# Editing a Nanobody Against the UBTD2 N-Terminal Domain

The target is the N-terminal domain-containing protein DC-UbP/UBTD2.

Target sequence: MGCASSTPVEEGTTGSNPFDALPAKEKPTKQYARPKWKSQEPMTLSQLQKKREEFWDTQPHYGGDRNIWDALKAACEADQETAKLLIESAGIIVAAHDMTVCYDERGAKYELPKYVLSEPVNLAKDQ

Starting nanobody sequence: QVKLEESGGGLVQAGGSLRLSCAASGSVSSINNMGWFRQAPGKEREFVADITLGSGTIYYADSVKGRFTIYRDNYKNTVYLQMNSLKPEDTAVYYCNANLRYRNRGYWGQGTQVTVSS

A model of the two together, with the target as the first chain:
Amino acid sequence: MGCASSTPVEEGTTGSNPFDALPAKEKPTKQYARPKWKSQEPMTLSQLQKKREEFWDTQPHYGGDRNIWDALKAACEADQETAKLLIESAGIIVAAHDMTVCYDERGAKYELPKYVLSEPVNLAKDQ
Amino acid sequence: QVKLEESGGGLVQAGGSLRLSCAASGSVSSINNMGWFRQAPGKEREFVADITLGSGTIYYADSVKGRFTIYRDNYKNTVYLQMNSLKPEDTAVYYCNANLRYRNRGYWGQGTQVTVSS
């Protein structure tokens, strides 16, 4: 059992500096894929949003920097280009290509559950 | 608090190997995970590898998978990074990281230089 999907890499800016006269153009640009997942029981969008609100409201109380939590929330709610800018401007290092594991500049680790990053493939209609 | 001391860096030819060590001291019983990051000149710090000390779960950056191995000494508070098949693009300062279980508090070492010549 591992940490939640913590697979490598990196902040968006190792990636961020092709103008630094680096010869390689591949891999310097990070892609933040959104994970595909299936909820154990089907949930509606309303239930998902309530679960997300609970996560974002409670996590800063357990540690980490509020400015980093705010940037991560904004990135999760933004389109891919805006998310990349928010992550880079906040100095966030993304270790997993799907944003599930991030670090701040002080080395603190932030783990994001899949449900704040994408909708489950089995999203149900409100009933 | 936790202090981290890296060692093992140096100059090596492409294709060569190095082993980095990171020794933790202080409040080591609170450490949840330890890992390695690197920063090349003019680039942002990037993730390399991480190990969760309790479960032994390991993660690698795609760029090092299959060439680098992270492991710990079960009897010491030391984590190692075995780096094989080194390439010039692995040239960077390598930093050890540790995180506490209950505070999201991270710590960095001062870094050890790895230089891979072609």

Every structure here is a computed model, and every stated effect on binding comes from a computed interface score, not from an experiment.

## Step 1: N32→K

Swap in N32→K and the binder ends up, by prediction, a stronger binder. The edit is carried forward. (Residues are numbered sequentially along each chain.) Position 32 lies in CDR1, the first of the nanobody's three binding loops. The original asparagine has no lasting contact with the target. The lysine forms a salt bridge with the target's E111, on a strand, and the modelled placement of the binder moves somewhat. Pairing a positive side chain with a negative one probably accounts for at least part of the gain.

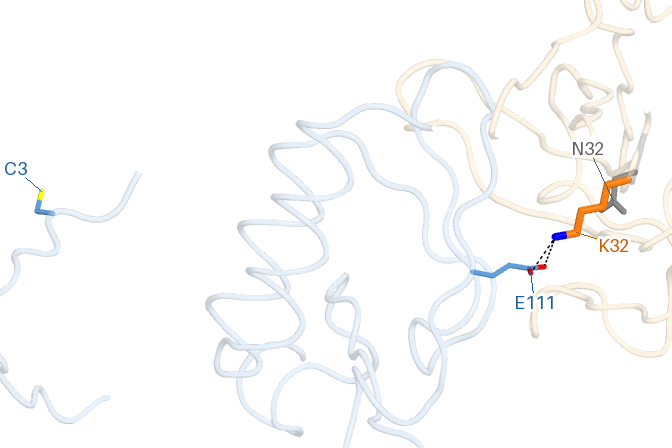
Close-up of N32→K, with the old side chain in gray, the new one in orange and target residues C3 and E111 in blue. These views use one predicted model apiece and draw its polar contacts as dashes; a bond that most other predictions lack is treated as absent in the text.

## Step 2: G106→P

Entry for the G106→P variant of this binder. Verdict: a badly impaired binder, as predicted. The edit is dropped, and the parent sequence keeps G106. This glycine sits in CDR3, lightly touching the target's R106, G107 and A108. With proline there, the model finds no placement it can trust, so no new contacts can be read. Glycine has no side chain, and a likely reason for the loss is that proline adds bulk where the binder runs close to the target.

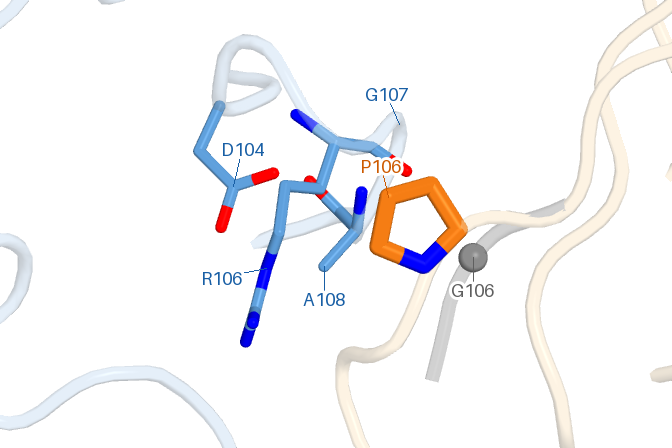
Close-up of G106→P, the variant laid onto the parent's pose, with target residues D104, R106, G107 and A108.

## Step 3: Y102→W

Y102→W vs. the parent sequence: predicted to be about equivalent. With no gain to keep, the edit is not carried forward. Y102, in CDR3, makes only slight contact with the target's Y62, on a helix. Tryptophan makes the same slight contact, although the binder's modelled placement moves. One large aromatic side chain replaces another at a spot that touches little, which may be why the score hardly changes.

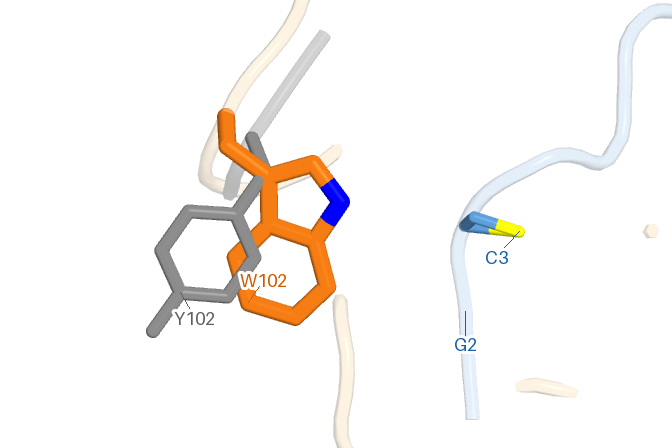
Close-up of Y102→W, the old binder laid onto the new pose, with target residues G2 and C3.

## Step 4: K32→R

With K32→R in place, predicted binding falls. The parent sequence keeps its lysine. The edit returns to the CDR1 position changed in step 1, where K32 holds a salt bridge with the target's E111. Arginine is also positively charged, yet in the new model it no longer pairs with E111 and only brushes K109, another positive residue. The binder's placement moves as well. Losing the charge pair is the probable cause, which suggests that the right charge is not enough if the side chain does not meet its partner.

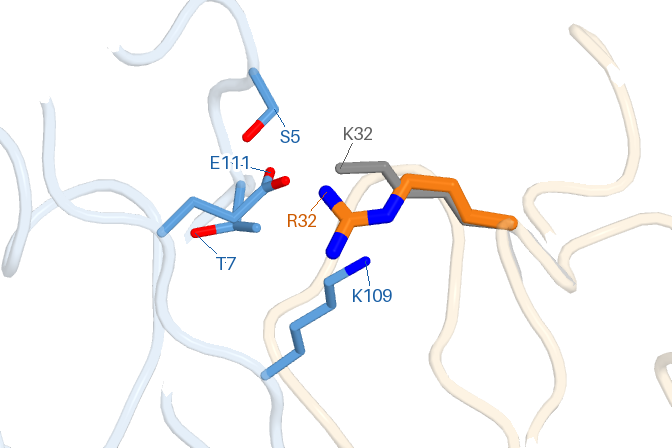
Close-up of K32→R, the old binder laid onto the new pose, with target residues S5, T7, K109 and E111.

## Step 5: N97→T

Under N97→T, predicted affinity for the target goes down sharply. The edit is rejected. N97 is in CDR3, and its side chain hydrogen-bonds to the backbone of the target's G107, on a strand. Threonine is polar too, but smaller, and the model offers no reliable placement for the variant. A plausible reading is that the shorter side chain cannot replace asparagine's hydrogen bond.

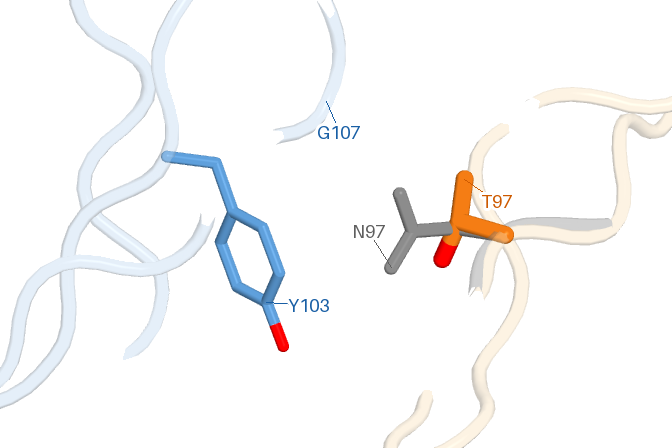
Close-up of N97→T, the variant laid onto the parent's pose, with target residues Y103 and G107.

## Step 6: K32→G and G106→S

The K32→G, G106→S variant of this binder is predicted to be a far weaker binder than the parent sequence. Neither edit is kept. Glycine at 32 has no side chain with which to form the salt bridge to the target's E111. Serine at 106 adds a small side chain where the parent's glycine lies close to the target's R106, G107 and A108. The model gives no dependable placement, and because the edits arrive together, their shares of the damage cannot be separated.

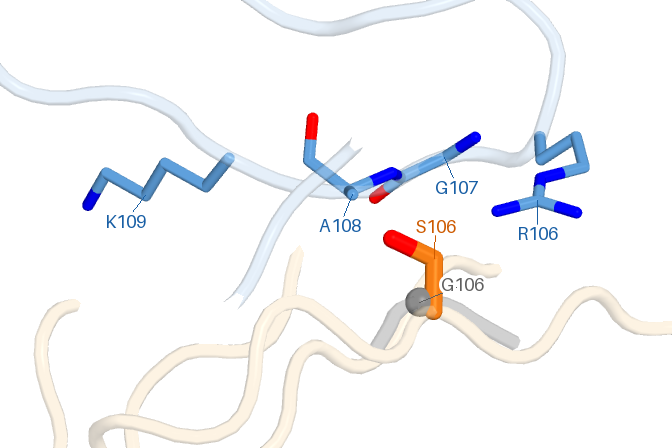
Close-up of G106→S, the variant laid onto the parent's pose, with target residues R106, G107, A108 and K109.

## Step 7: D50→F, N99→Y and N104→G

Swap in D50→F, N99→Y and N104→G and the binder ends up, by prediction, a much weaker binder. All three edits are dropped. In the parent, D50 (CDR2) forms a salt bridge with the target's K109 and a hydrogen bond with Y103. N99 (CDR3) hydrogen-bonds to the backbone of G107 and K109, and N104 (CDR3) rests against G63 and G64 and hydrogen-bonds to the backbone of K109. In the variant the binder sits elsewhere: F50 lies against the target's A74 and L86, Y99 against A78 and D79, and G104 touches nothing lasting. The trio probably fails because it removes so many polar contacts at once, though no single edit can be blamed.

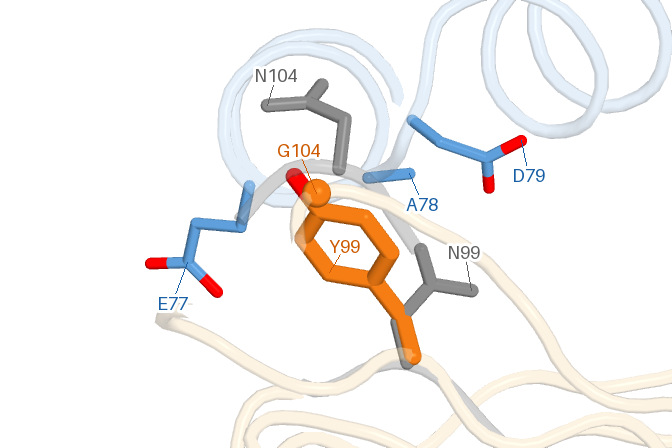
Close-up of N99→Y and N104→G, the old binder laid onto the new pose, with target residues E77, A78 and D79.

## Step 8: N104→Y and R105→E

Entry for the N104→Y, R105→E variant of this binder. Verdict: an improved binder, as predicted. Both edits join the parent sequence. N104 gives up its hydrogen bond to the backbone of the target's K109, but Y104 now lies against Y62, G63, G64, W69 and Y110. Next to it in CDR3, R105 had no lasting contact, and E105 only grazes A108. The broad aromatic contact made by Y104 is the likelier source of the gain, although the pair was tested together.

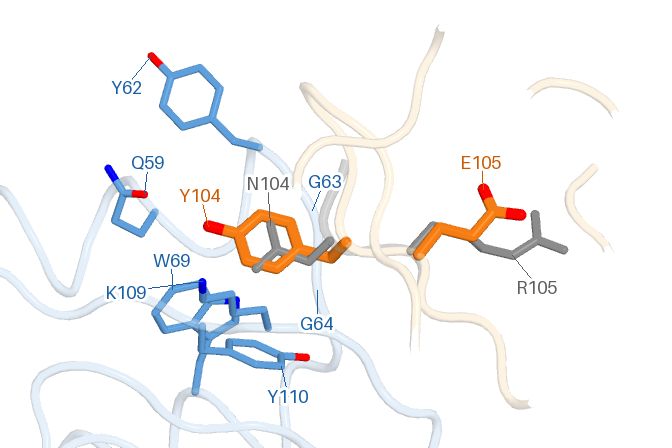
Close-up of N104→Y and R105→E, with target residues Q59, Y62, G63, G64, W69, K109 and Y110.

## Step 9: K32→R, D50→I and Y104→R

K32→R, D50→I and Y104→R vs. the parent sequence: predicted to be far weaker. None is carried forward. Together they put at risk K32's salt bridge with the target's E111, D50's salt bridge with K109, and Y104's contact with Y62, W69 and Y110. The model has no trustworthy placement to show what replaces them. Isoleucine carries no charge to pair with K109, and arginine is not aromatic, so both losses may matter, but the step cannot divide the blame.

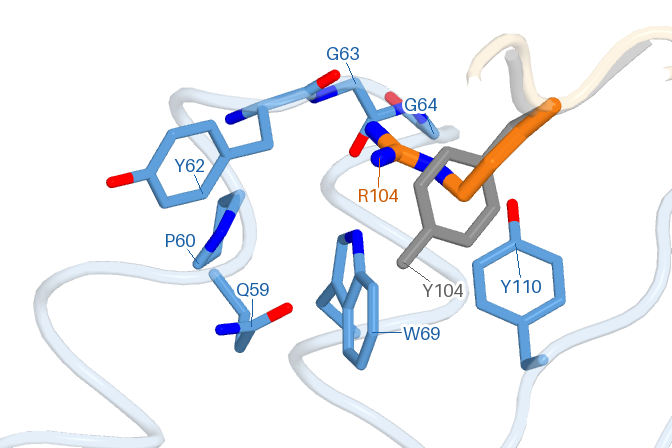
Close-up of Y104→R, the variant laid onto the parent's pose, with target residues Q59, P60, Y62, G63, G64, W69 and Y110.

## Step 10: T52→I, S55→D and R101→K

With T52→I, S55→D and R101→K in place, predicted binding rises. All three edits are carried forward. Their own contacts do not explain it. In CDR2, residue 52 lightly touches the target's K109 both before and after, and residue 55 has no lasting contact either way. The same is true of residue 101 in CDR3. The visible changes are elsewhere: Y104 now also meets the target's Q59, and its backbone hydrogen-bonds with the backbone of Y62 and G64. Meanwhile, the binder's F47 loses contact with Y103, and its Y59 with V101. Which edit helps remains open.

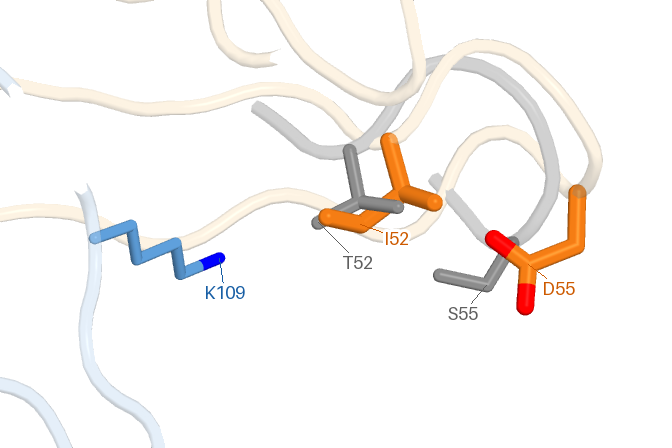
Close-up of T52→I and S55→D, with target residue K109.

## Step 11: N99→L

Under N99→L, predicted affinity for the target drops by a large margin. The parent sequence keeps N99. This CDR3 side chain hydrogen-bonds to the backbone of the target's G107 and K109 and lies against A108 and K109. Leucine is similar in size but cannot form hydrogen bonds through its side chain, which probably explains the loss. The model yields no reliable placement for the variant.

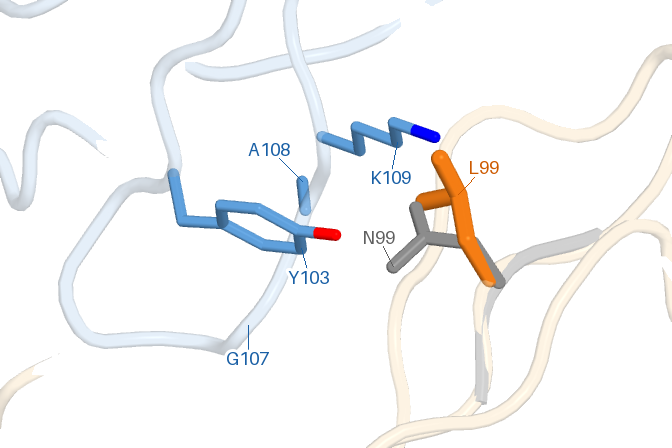
Close-up of N99→L, the variant laid onto the parent's pose, with target residues Y103, G107, A108 and K109.

## Step 12: D50→W

The D50→W variant of this binder is predicted to be a far weaker binder than the parent sequence. The edit is dropped. Here the CDR2 position is changed alone. D50 pairs its negative charge with the target's K109 and hydrogen-bonds to Y103. Tryptophan is large and uncharged, so it cannot restore the salt bridge, a likely reason that the model finds no convincing placement.

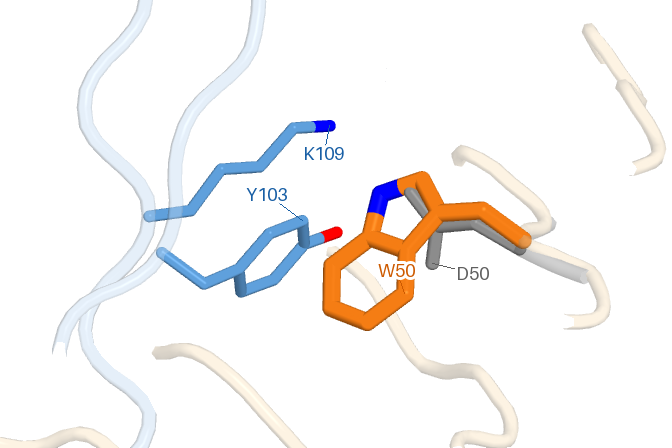
Close-up of D50→W, the variant laid onto the parent's pose, with target residues Y103 and K109.

## Step 13: G106→Q

Swap in G106→Q and the binder ends up, by prediction, a much weaker binder. G106 stays. As in step 2, this CDR3 glycine is changed alone, this time to a long, polar side chain. The model again fails to settle on a placement. Added bulk beside the target's R106, G107 and A108 is a reasonable explanation for both results.

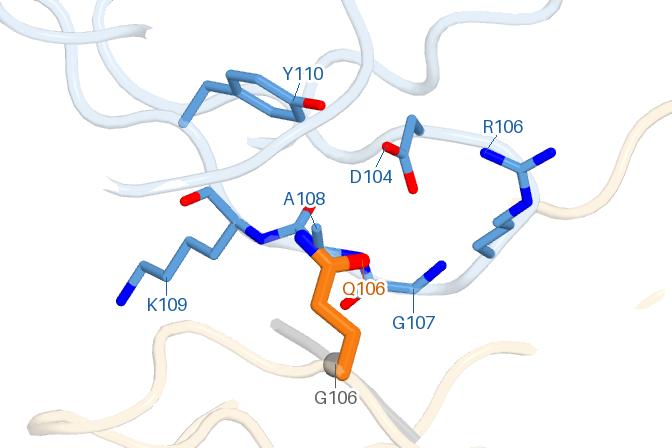
Close-up of G106→Q, the variant laid onto the parent's pose, with target residues D104, R106, G107, A108, K109 and Y110.

## Step 14: R103→H and Y107→R

Entry for the R103→H, Y107→R variant of this binder. Verdict: a severely impaired binder, as predicted. Neither edit is kept. Both CDR3 residues make only slight contacts in the parent, R103 with the target's Y62, and Y107 with R106 and G107. H103 loses its contact, while R107 still grazes R106, placing two positive side chains near each other. The binder's placement moves, and Y104 loses its contacts with Q59 and its backbone hydrogen bond with Y62. That disruption may matter more than the edited contacts, but the two edits cannot be told apart.

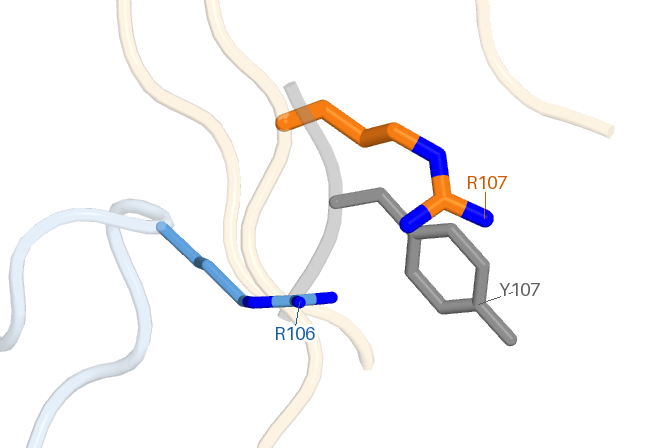
Close-up of Y107→R, with target residue R106.

## Step 15: E105→Y

E105→Y vs. the parent sequence: predicted to be far weaker. The edit is rejected. E105, in CDR3, only grazes the target's A108, so its own contact does not explain so large a drop. The variant has no dependable modelled placement, leaving the cause unclear.

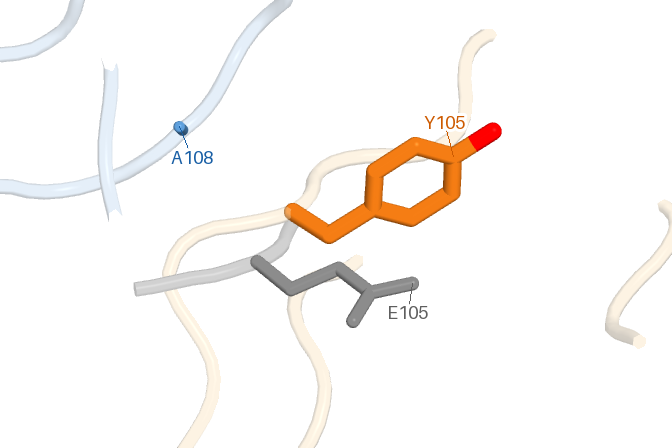
Close-up of E105→Y, with target residue A108.

## Step 16: D50→F and N99→D

With D50→F and N99→D in place, predicted binding falls steeply. The parent sequence is unchanged. Phenylalanine cannot form D50's salt bridge with the target's K109. Aspartate at 99 is close to asparagine in size but brings a negative charge to a side chain that had been hydrogen-bonding to the backbone of G107 and K109. No trustworthy placement emerges, and the two effects stay entangled.

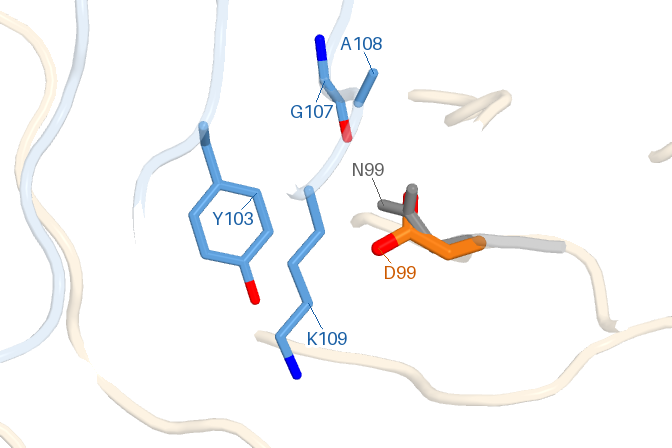
Close-up of N99→D, the variant laid onto the parent's pose, with target residues Y103, G107, A108 and K109.

## Step 17: E105→H

Under E105→H, predicted affinity for the target goes down by a large margin. E105 stays. Histidine grazes the target's A108 just as glutamate does, so the direct contact again says little. The binder's placement moves, however, and its neighbor Y104 loses its contact with Q59 and its backbone hydrogen bonds with Y62 and G64. Those losses probably contribute to the drop.

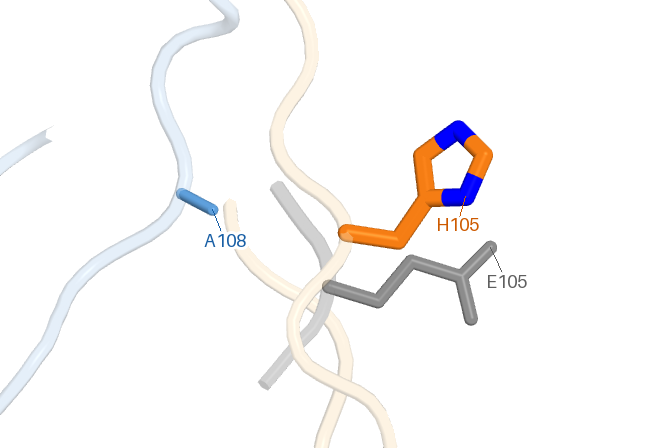
Close-up of E105→H, with target residue A108.

## Step 18: N33→D and Y104→G

The N33→D, Y104→G variant of this binder is predicted to be a weaker binder than the parent sequence. Neither edit is carried forward. In CDR1, N33 lightly touches the target's Y103 and K109, and D33 gains a salt bridge with K109. In CDR3, Y104 gives up its broad contact with Q59, Y62, W69 and Y110, leaving G104 only faint touches on Y62, G63, G64 and A108. The new charge pair apparently does not make up for the lost aromatic side chain, though N33→D is never tested alone.

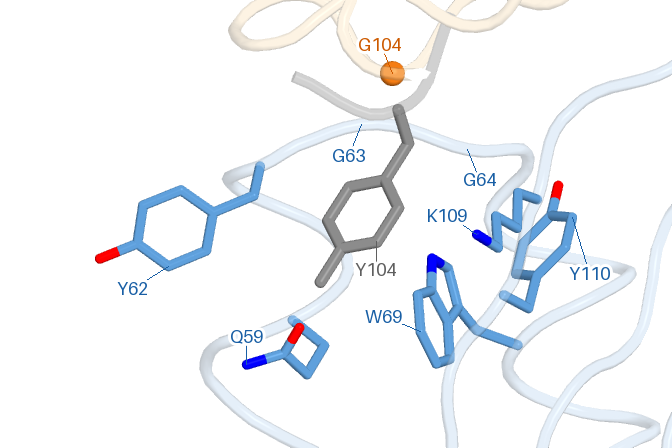
Close-up of Y104→G, with target residues Q59, Y62, G63, G64, W69, K109 and Y110.

## The best design

The overall best is the parent sequence as it stood after step 10. It carries N32→K, T52→I, S55→D, R101→K, N104→Y and R105→E, and is predicted to bind far better than the starting nanobody.

Final nanobody sequence: QVKLEESGGGLVQAGGSLRLSCAASGSVSSIKNMGWFRQAPGKEREFVADIILGDGTIYYADSVKGRFTIYRDNYKNTVYLQMNSLKPEDTAVYYCNANLKYRYEGYWGQGTQVTVSS

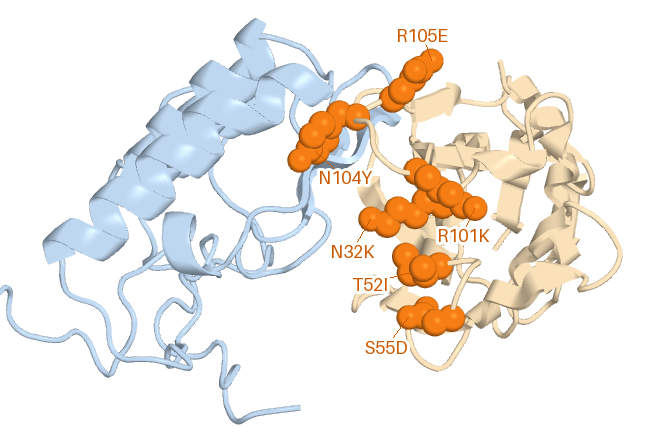
The whole final complex, with the target in pale blue, the binder in pale orange and the side chains that differ from the start shown as orange spheres.

## What this target wants from a binder

The predictions favor charges matched to the target's strand. Lysine at 32 suits E111, and arginine does not replace it. Aspartate at 50 suits K109: tryptophan fails there alone, and phenylalanine and isoleucine fail in combinations.

They also favor asparagine at 97 and 99, where its side chain hydrogen-bonds to the target's backbone around G107 and K109. Threonine at 97 and leucine at 99 each fail alone, while tyrosine and aspartate at 99 appear only in losing combinations.

At 104, a broad aromatic side chain looks best, set against Y62, W69 and Y110. Tyrosine arrived there with R105→E, and its replacements by arginine and glycine were also tested with other edits, so the evidence is consistent but not isolated.

Position 106 should stay glycine: proline and glutamine each fail alone, and serine fails alongside K32→G. Glutamate at 105 is also worth keeping, since tyrosine and histidine both lose heavily, even though its slight contact does not show why. Position 102 is more forgiving, at least of tryptophan.

The broader lesson is to protect the polar contacts that already work, add aromatic surface where the target offers aromatic partners, and avoid bulk where the binder runs close to the target. A residue with little contact of its own can still matter if changing it disturbs its neighbors.